Interviewer: What is the target?

Designer: Bacterial DNA primase, possibly just one domain of it. The binder is an 80-residue minibinder.

Interviewer: The target sequence is: MTQVDFKSIKRAALHQAVALLNRWLPGGKLHGKEYVVRNPKRLDRQPGSFKINTSTGKWGDFAINQGGGDLISLRAYLDGVGQMEAAQRIAAELSISSPSAANARRNQRRKKD

The starting binder is: PLTEAEKARVVDEIIPLRFQWRAFEVYPPGSEEERRRYERIVRENRRKMLRIFRENGLTAEDLDNNGMDDEDIEWFVRNA

Here is the predicted structure of the unmutated complex.
């Protein structure tokens, strides 16, 4: 079984962190390097408890004792899936490091050309 | 001994507990009482993560193979 290249996906996601976060968590505000937004996984009535550092990808929601060290773990949290599935979804979104997902996206783009 | 699938599930449960390195930078306490609450949660999560890691016989390689980043793996190596 071919292992997912988590490190390459983490770096690629972090390079596009603000764009990804605007799509994943619309309505957030960027305060310096912190993307601050309501947590869609809960009824978030506490101001500013769900934050993602756009420079490191570290994130947390301290009101509910949740967090992670990278954007893969954030995607996993948001979708209720494991790290492997989350990494694969990010790779497909960014057209990176998943040979079958990358090939499918590249083929679609070539057909449009 | 755990299977690779069981190890993956265990790592998937550890990763959300890692918020402690963000506790004071992202969620600055508004009071001394809130600061103590944050510190207690971070300490409790660190204990849980180490307990789970040790009890399941995980290694640094298991963490790496299941998506934990190098900073966090280094932390486990230093503290386990």
């Amino acid at each position: 079984m071919t292992q997912v290249d988590f490190k390459s996906i983490k770096r690629a996601a972090l390079h596009q962190a603000v764009a990804l976060l605007n799509r994943w968590l619309p309505g957030g505000k960027l305060h310096g390097k912190e993307y601050v937004v309501r947590n869609p996984k809960r009824l978030d009535r506490q101001p500013g408890s769900f934050k993602i550092n756009t420079s490191t990808g570290k994130w947390g929601d301290f009101a509910i004792n949740q967090g992670g060290g990278d954007l893969i773990s954030l995607r996993a949290y948001l979708d209720g899936v494991g790290q492997m599935e989350a990494a694969q979804r990010i790779a497909a979104e960014l057209s990176i490091s998943s040979p079958s997902a990358a090939n499918a996206r590249r083929n679609q783009r070539r057909k449009k050309d | 001994p755990l299977t690779e699938a069981e190890k993956a599930r265990v790592v998937d449960e550890i990763i959300p507990l890692r918020f402690q390195w963000r506790a004071f930078e992202v969620y600055p306490p508004g009071s001394e009482e809130e600061r103590r609450r944050y510190e207690r949660i971070v300490r409790e999560n660190r204990r849980k993560m180490l307990r789970i890691f040790r009890e399941n016989g995980l290694t640094a390689e298991d963490l790496d193979n299941n998506g934990m980043d190098d900073e966090d793996i280094e932390w486990f190596v230093r503290n386990a």

Where is the site?

Designer: It spans strands and loops around target Lys58 to Asp70, plus helices bearing Lys7 and Gln83. All structures and binding effects here are computed, not measured. Each variant edits the best binder so far, the parent.

Interviewer: Does binding rise after Pro16→Ala + Phe19→Glu, in the first helix? Pro16 grazes target Gln66 and Gly67; Phe19 packs against both and target Phe62.

Designer: Yes, predicted binding rises sharply, making this the parent. Ala16 has no steady contact, while Glu19 hydrogen-bonds to target Gln66 and, backbone to backbone, target Gly67. Removing proline may also steady the helix; either edit could be responsible.

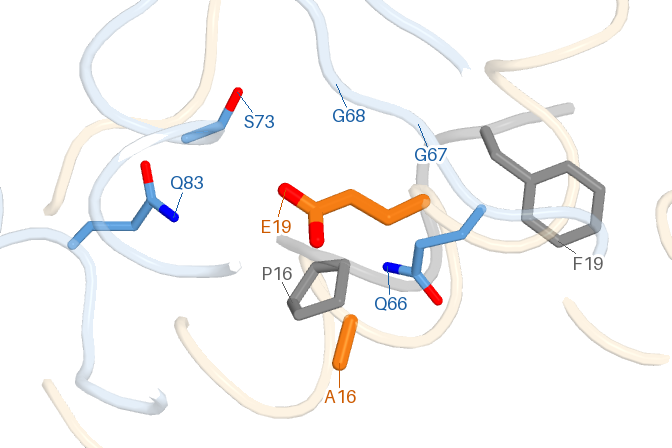
Pro16→Ala + Phe19→Glu near target Gln66 and Gly67, old binder overlaid on the new pose, with old side chains gray, new ones orange and target residues blue. Only one of the repeated predictions is pictured each time, with dashes for its possible hydrogen bonds; the discussion ignores those that don't recur across predictions.

Interviewer: True or false: Asn66→Gln boosts affinity. This third-helix residue brushes target Phe6, Gln83 and Met84.

Designer: False; predicted affinity drops. The new glutamine makes a backbone hydrogen bond to target Gln83, but binder Glu19 loses its bond to target Gln66, perhaps a poor trade.

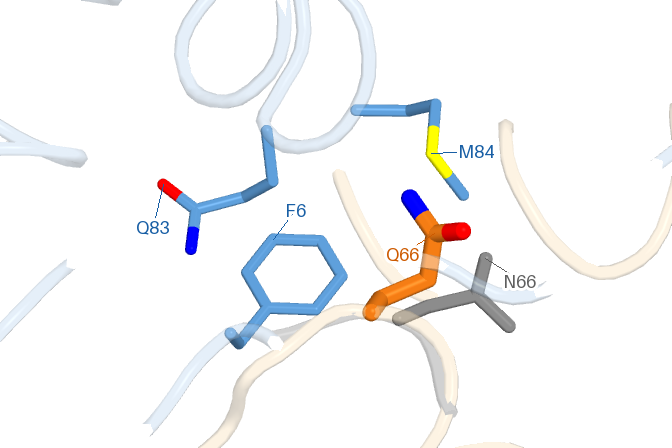
Asn66→Gln beside target Phe6, Gln83 and Met84.

Interviewer: Does Gly67→Phe at least match the parent? This loop glycine lightly touches target Phe6 and Gln83.

Designer: No, it is predicted to fall far short, with no reliable pose. The loop may need glycine's flexibility or lack room for a ring.

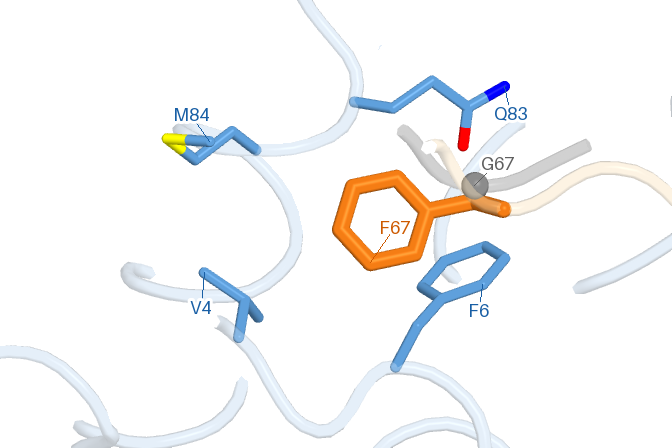
Gly67→Phe near target Phe6 and Gln83.

Interviewer: What happens with Glu25→Ser + Val26→Leu, late in the first helix? Glu25 grazes target Lys58; Val26 rests on target Lys51 and Trp59.

Designer: Predicted binding decreases. Ser25 has no lasting contact, and Leu26 lies against target Lys58 and Trp59. Losing a negative charge near lysine may contribute.

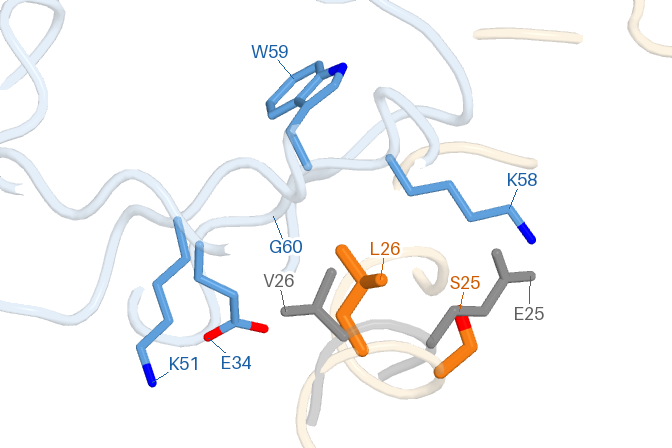
Glu25→Ser + Val26→Leu near target Lys51, Lys58 and Trp59.

Interviewer: Any benefit from Ala23→His + Asp69→Gln? First-helix Ala23 touches target Phe62; Asp69, in a loop, has no steady partner.

Designer: Yes, a predicted benefit, and both carry forward. His23 covers target Gly60, Phe62, Asn65 and Gln66, hydrogen-bonding to that asparagine. Gln69 hydrogen-bonds to target Asp70, which an aspartate would tend to repel. Binder Glu25 also gains a salt bridge to target Lys58.

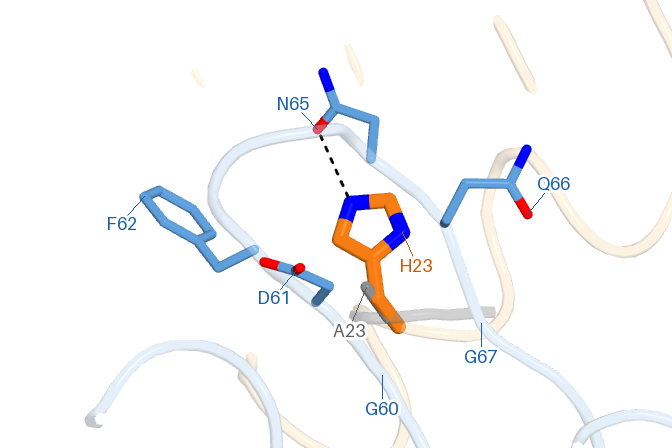
Ala23→His among target Gly60, Phe62, Asn65 and Gln66.

Interviewer: How does Glu19→Asp + His23→Phe alter the interaction? Glu19 lies along target Gly67 and Gly68, and His23 bonds to target Asn65.

Designer: The modelled interaction is diminished. The shorter Asp19 only skims the glycines and loses the backbone bond. Phe23 still packs on target Phe62 and Asn65, but its ring cannot replace histidine's hydrogen bond. Either loss could matter.

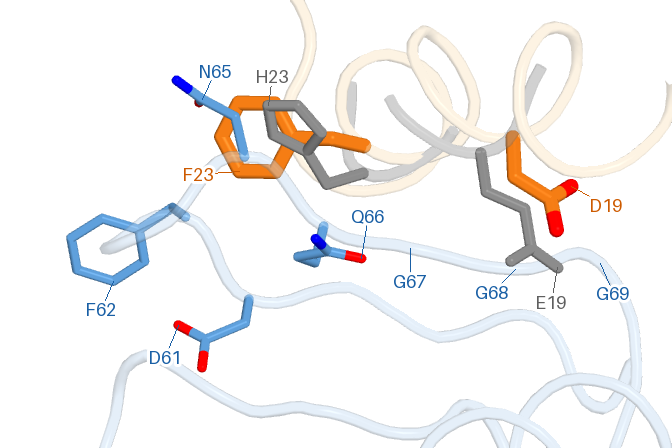
Glu19→Asp + His23→Phe near target Phe62, Asn65 and Gly67.

Interviewer: Does binding rise after His23→Gly + Asn65→Tyr? His23 spans the target's Phe62 patch; the binder's own Asn65, in the third helix, grazes target Gln3, Phe6 and Met84.

Designer: No, predicted binding falls steeply. Both new residues make only glancing contact, and the salt bridge to target Lys58 disappears. Glycine probably leaves the patch uncovered and loosens the helix.

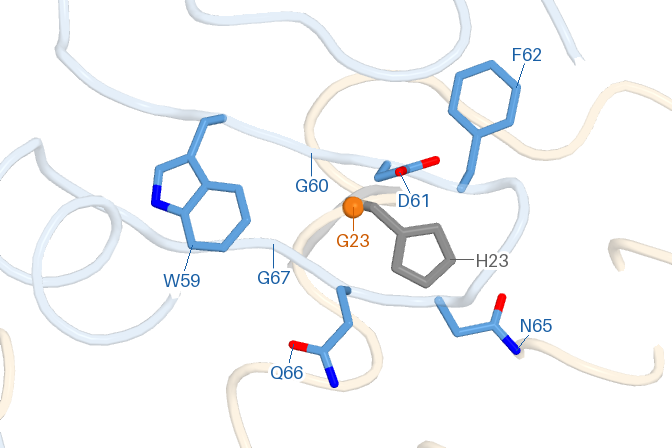
His23→Gly near target Phe62, Asn65 and Gln66.

Interviewer: True or false: His23→Phe + Tyr27→Trp boosts affinity. His23 bonds to target Asn65. Tyr27, in a loop, bonds to the backbone of target Gly48 and Ser49 and packs on target Lys51 and Phe62.

Designer: False; computed affinity goes down. Both new rings pack against target Phe62, but neither keeps its predecessor's hydrogen bonds. Aromatic bulk alone seems insufficient.

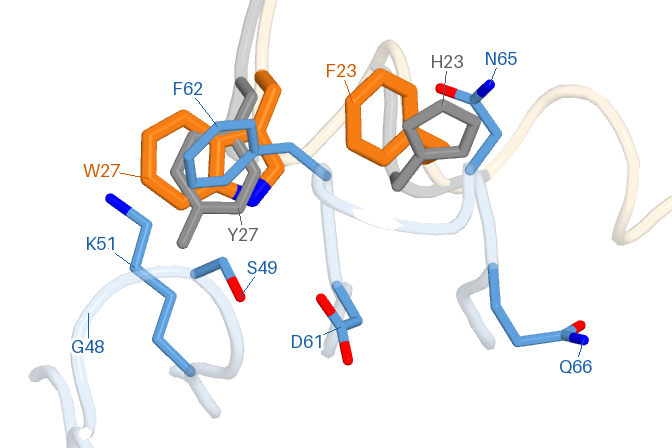
His23→Phe + Tyr27→Trp near target Ser49, Lys51, Phe62 and Asn65.

Interviewer: Is Glu19→Gln + His23→Ala at least as good as the parent? The old residues hydrogen-bond to target Gly67 and Asn65, respectively.

Designer: No, it is predicted to be far worse, and its placement is uncertain. Alanine cannot reach as far as histidine, a plausible cause, though the edits aren't separated.

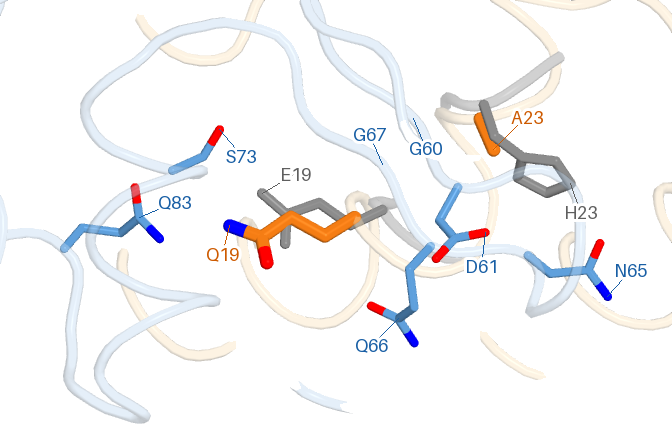
Glu19→Gln + His23→Ala near target Asn65, Gln66 and Gly67.

Interviewer: What follows from Glu19→Ile + Arg37→Glu? Glu19 lies on target Gly67 and Gly68; second-helix Arg37 just reaches target Asn65.

Designer: Predicted binding decreases greatly. Ile19 keeps the backbone bond to target Gly67, and Glu37 still brushes target Asn65. The contacts don't explain so large a drop.

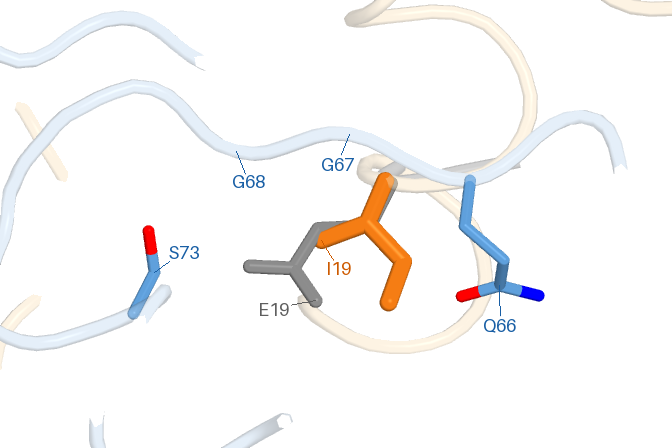
Glu19→Ile beside target Gly67 and Gly68.

Interviewer: Any benefit from Glu25→Leu? Glu25 forms the salt bridge with target Lys58.

Designer: None; it is a large predicted liability. Leucine packs against the lysine but cannot pair with its charge. As a lone edit, this points to the value of the salt bridge.

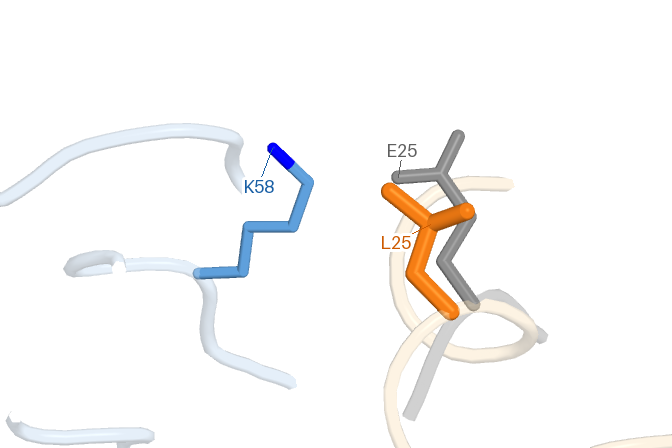
Glu25→Leu beside target Lys58.

Interviewer: How does His23→Asn + Asn66→Phe alter things? His23 covers the target's Phe62 patch, while binder Asn66 skims target Phe6, Gln83 and Met84.

Designer: The predicted interaction is greatly diminished. Asn23 touches only target Gln66, and Phe66 settles on target Met84. Polarity without histidine's ring may not be enough, although enlarging binder residue 66 also hurt earlier.

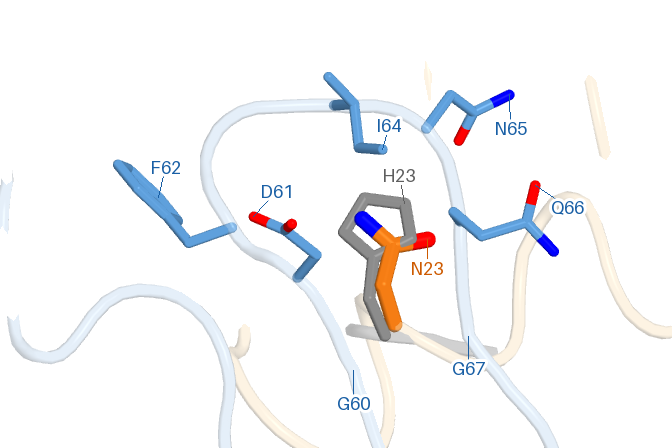
His23→Asn near target Phe62, Asn65 and Gln66.

Interviewer: Does binding rise after Ile15→Leu + Asn65→Tyr? First-helix Ile15 packs on target Gln83; binder Asn65 lightly touches target Phe6 and Met84.

Designer: No, predicted binding falls sharply, without a trustworthy pose. Both variants carrying Tyr65 fare badly, but each includes another edit, so the cause stays open.

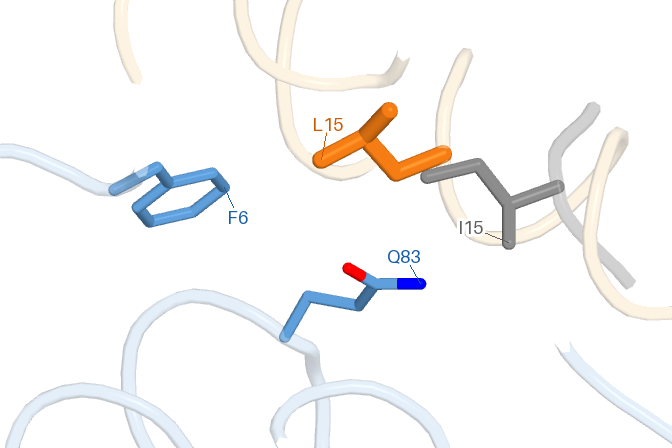
Ile15→Leu near target Phe6 and Gln83.

Interviewer: True or false: Glu25→Ile + Gly67→Leu boosts affinity. Glu25 pairs with target Lys58, and binder Gly67 now makes a backbone hydrogen bond to target Gln83.

Designer: False; predicted affinity plunges, and no dependable pose emerges. This echoes the separate losses from removing the charge at 25 and adding bulk at 67.

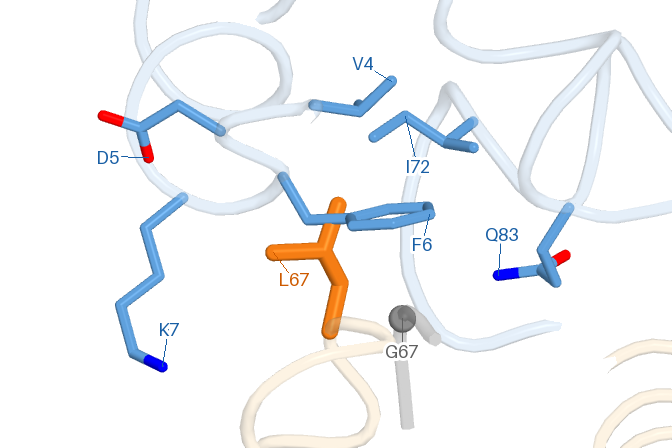
Gly67→Leu near target Phe6, Lys7 and Gln83, with the variant overlaid on the parent's pose.

Interviewer: Does Arg22→Ala at least match the parent? First-helix Arg22 lies across target Gly67, Gly68 and Gly69.

Designer: Yes, it is predicted to surpass it, and becomes the parent. Alanine still packs on the first two glycines. A small, helix-friendly residue probably fits this stretch of bare backbone more easily than a long, charged one.

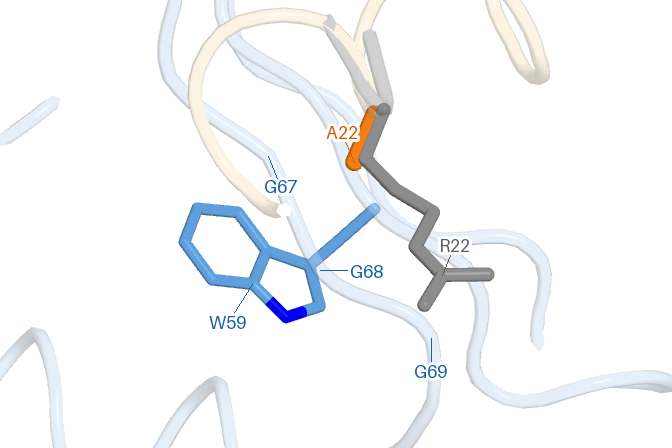
Arg22→Ala against target Gly67, Gly68 and Gly69.

Interviewer: What happens with His23→Arg + Val26→Ala? His23 contacts target Asn65 and Gln66; Val26 packs on target Lys58 and Trp59.

Designer: Modelled binding decreases. Arg23 keeps a hydrogen bond to target Asn65, but Ala26 merely grazes target Gly60, and the salt bridge to target Lys58 goes. Lost packing at 26 may contribute.

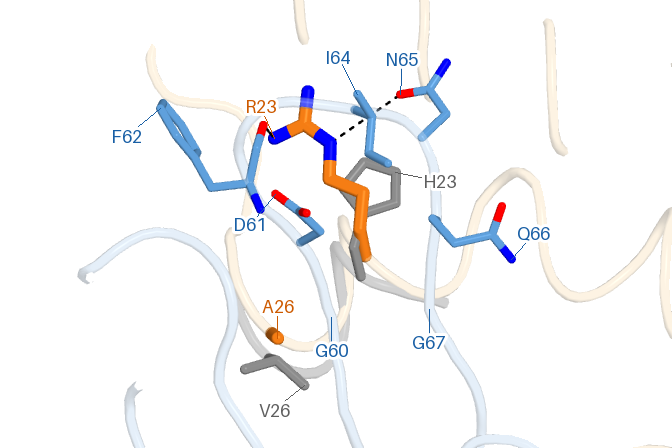
His23→Arg + Val26→Ala near target Gly60, Phe62 and Asn65.

Interviewer: Any benefit from Glu19→Gln + Ala22→Ser? Both old residues rest on target Gly67 and Gly68.

Designer: Essentially no predicted benefit or harm, so the parent stays. Gln19 touches target Gly67, and Ser22 both glycines. Position 19 apparently needs no charge, and serine seems small enough at 22.

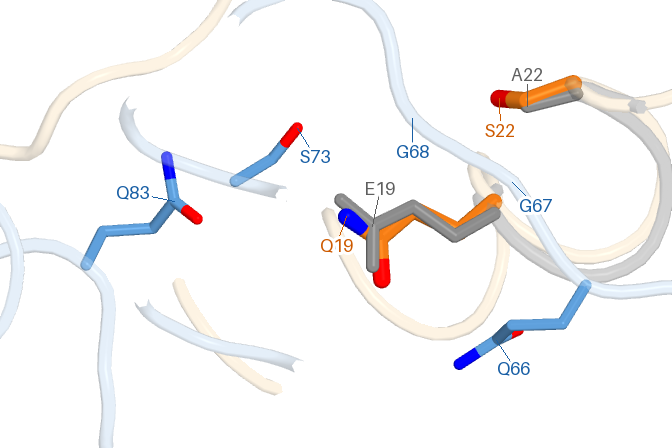
Glu19→Gln + Ala22→Ser beside target Gly67 and Gly68.

Interviewer: How does Glu19→Gln + Tyr27→Arg alter the interaction? Glu19 rests on those glycines; Tyr27 bonds to the backbone of target Gly48 and Ser49 and packs on target Lys51 and Phe62.

Designer: The predicted interaction is enhanced, and both carry forward. Gln19 makes the backbone bond to target Gly67. Arg27 contacts only target Phe62, but binder Phe24 and Val26 now join it there. Closer packing around that ring may outweigh the lost bonds, though neither edit is isolated.

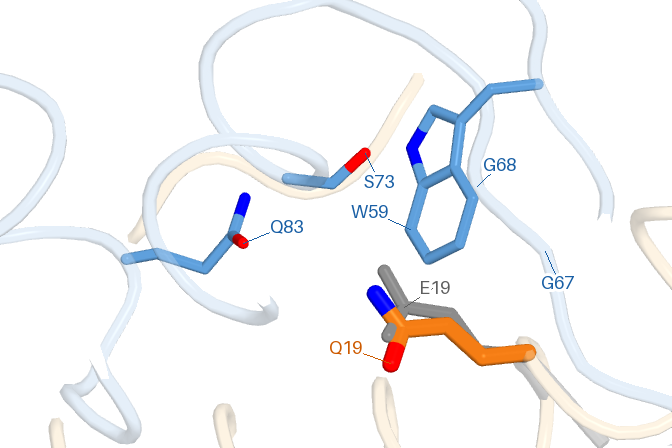
Glu19→Gln near target Gly67, Gly68 and Gln83.

Interviewer: Does binding rise after Ile15→Lys + Arg27→His? Ile15 packs on target Gln83, and Arg27 on target Phe62.

Designer: No, predicted binding falls steeply. His27 still touches target Phe62, and Lys15 hydrogen-bonds to target Gln83. However, binder Asp12 loses its hold on target Gly82 and Gln83, and Gln19's backbone pairing goes, suggesting the helix shifts.

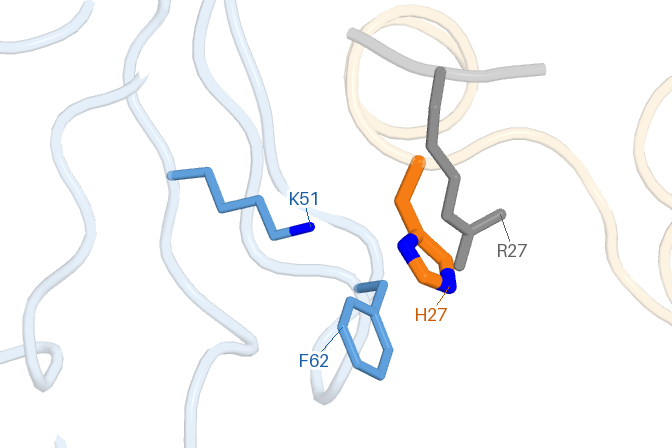
Ile15→Lys + Arg27→His, showing position 27 near target Lys51 and Phe62.

Interviewer: Which design is best overall?

Designer: The one carrying Pro16→Ala + Phe19→Gln + Arg22→Ala + Ala23→His + Tyr27→Arg + Asp69→Gln. It is predicted to bind far better than the start, with a confidently modelled interface.

Its sequence is: PLTEAEKARVVDEIIALRQQWAHFEVRPPGSEEERRRYERIVRENRRKMLRIFRENGLTAEDLDNNGMQDEDIEWFVRNA

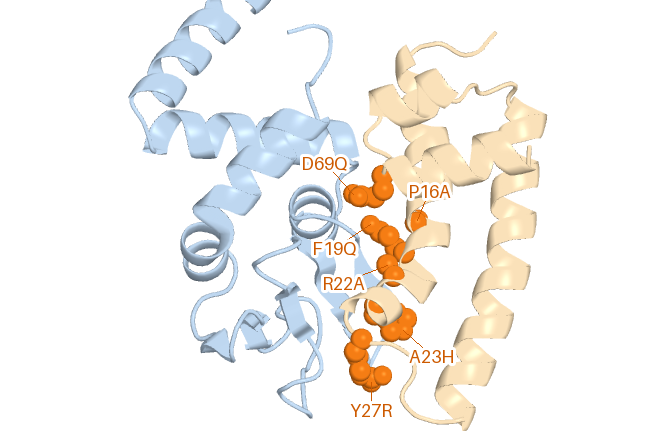
The final complex, target pale blue and binder pale orange, with side chains that differ from the start as orange spheres.

Interviewer: What does this target want from a binder?

Designer: The predictions favor a first helix lying close along the target's glycine run, with glutamine or glutamate at binder position 19 and a small residue at 22. They favor His23 for packing and hydrogen bonding to target Asn65, and Phe24, Val26 and Arg27 gathered around target Phe62.

At the edges, the favored design pairs binder Glu25 with target Lys58, binder Asp64 and Asp70 with target Lys7, and binder Gln69 with target Asp70. Binder Asp12, Ile15 and Gly67 hold target Gln83.

The clearest things to avoid, by these predictions, are a hydrophobic residue at binder position 25, bulk at 67 and a longer side chain at 66. Every variant replacing His23 or Ile15 also fares worse, though always alongside another edit.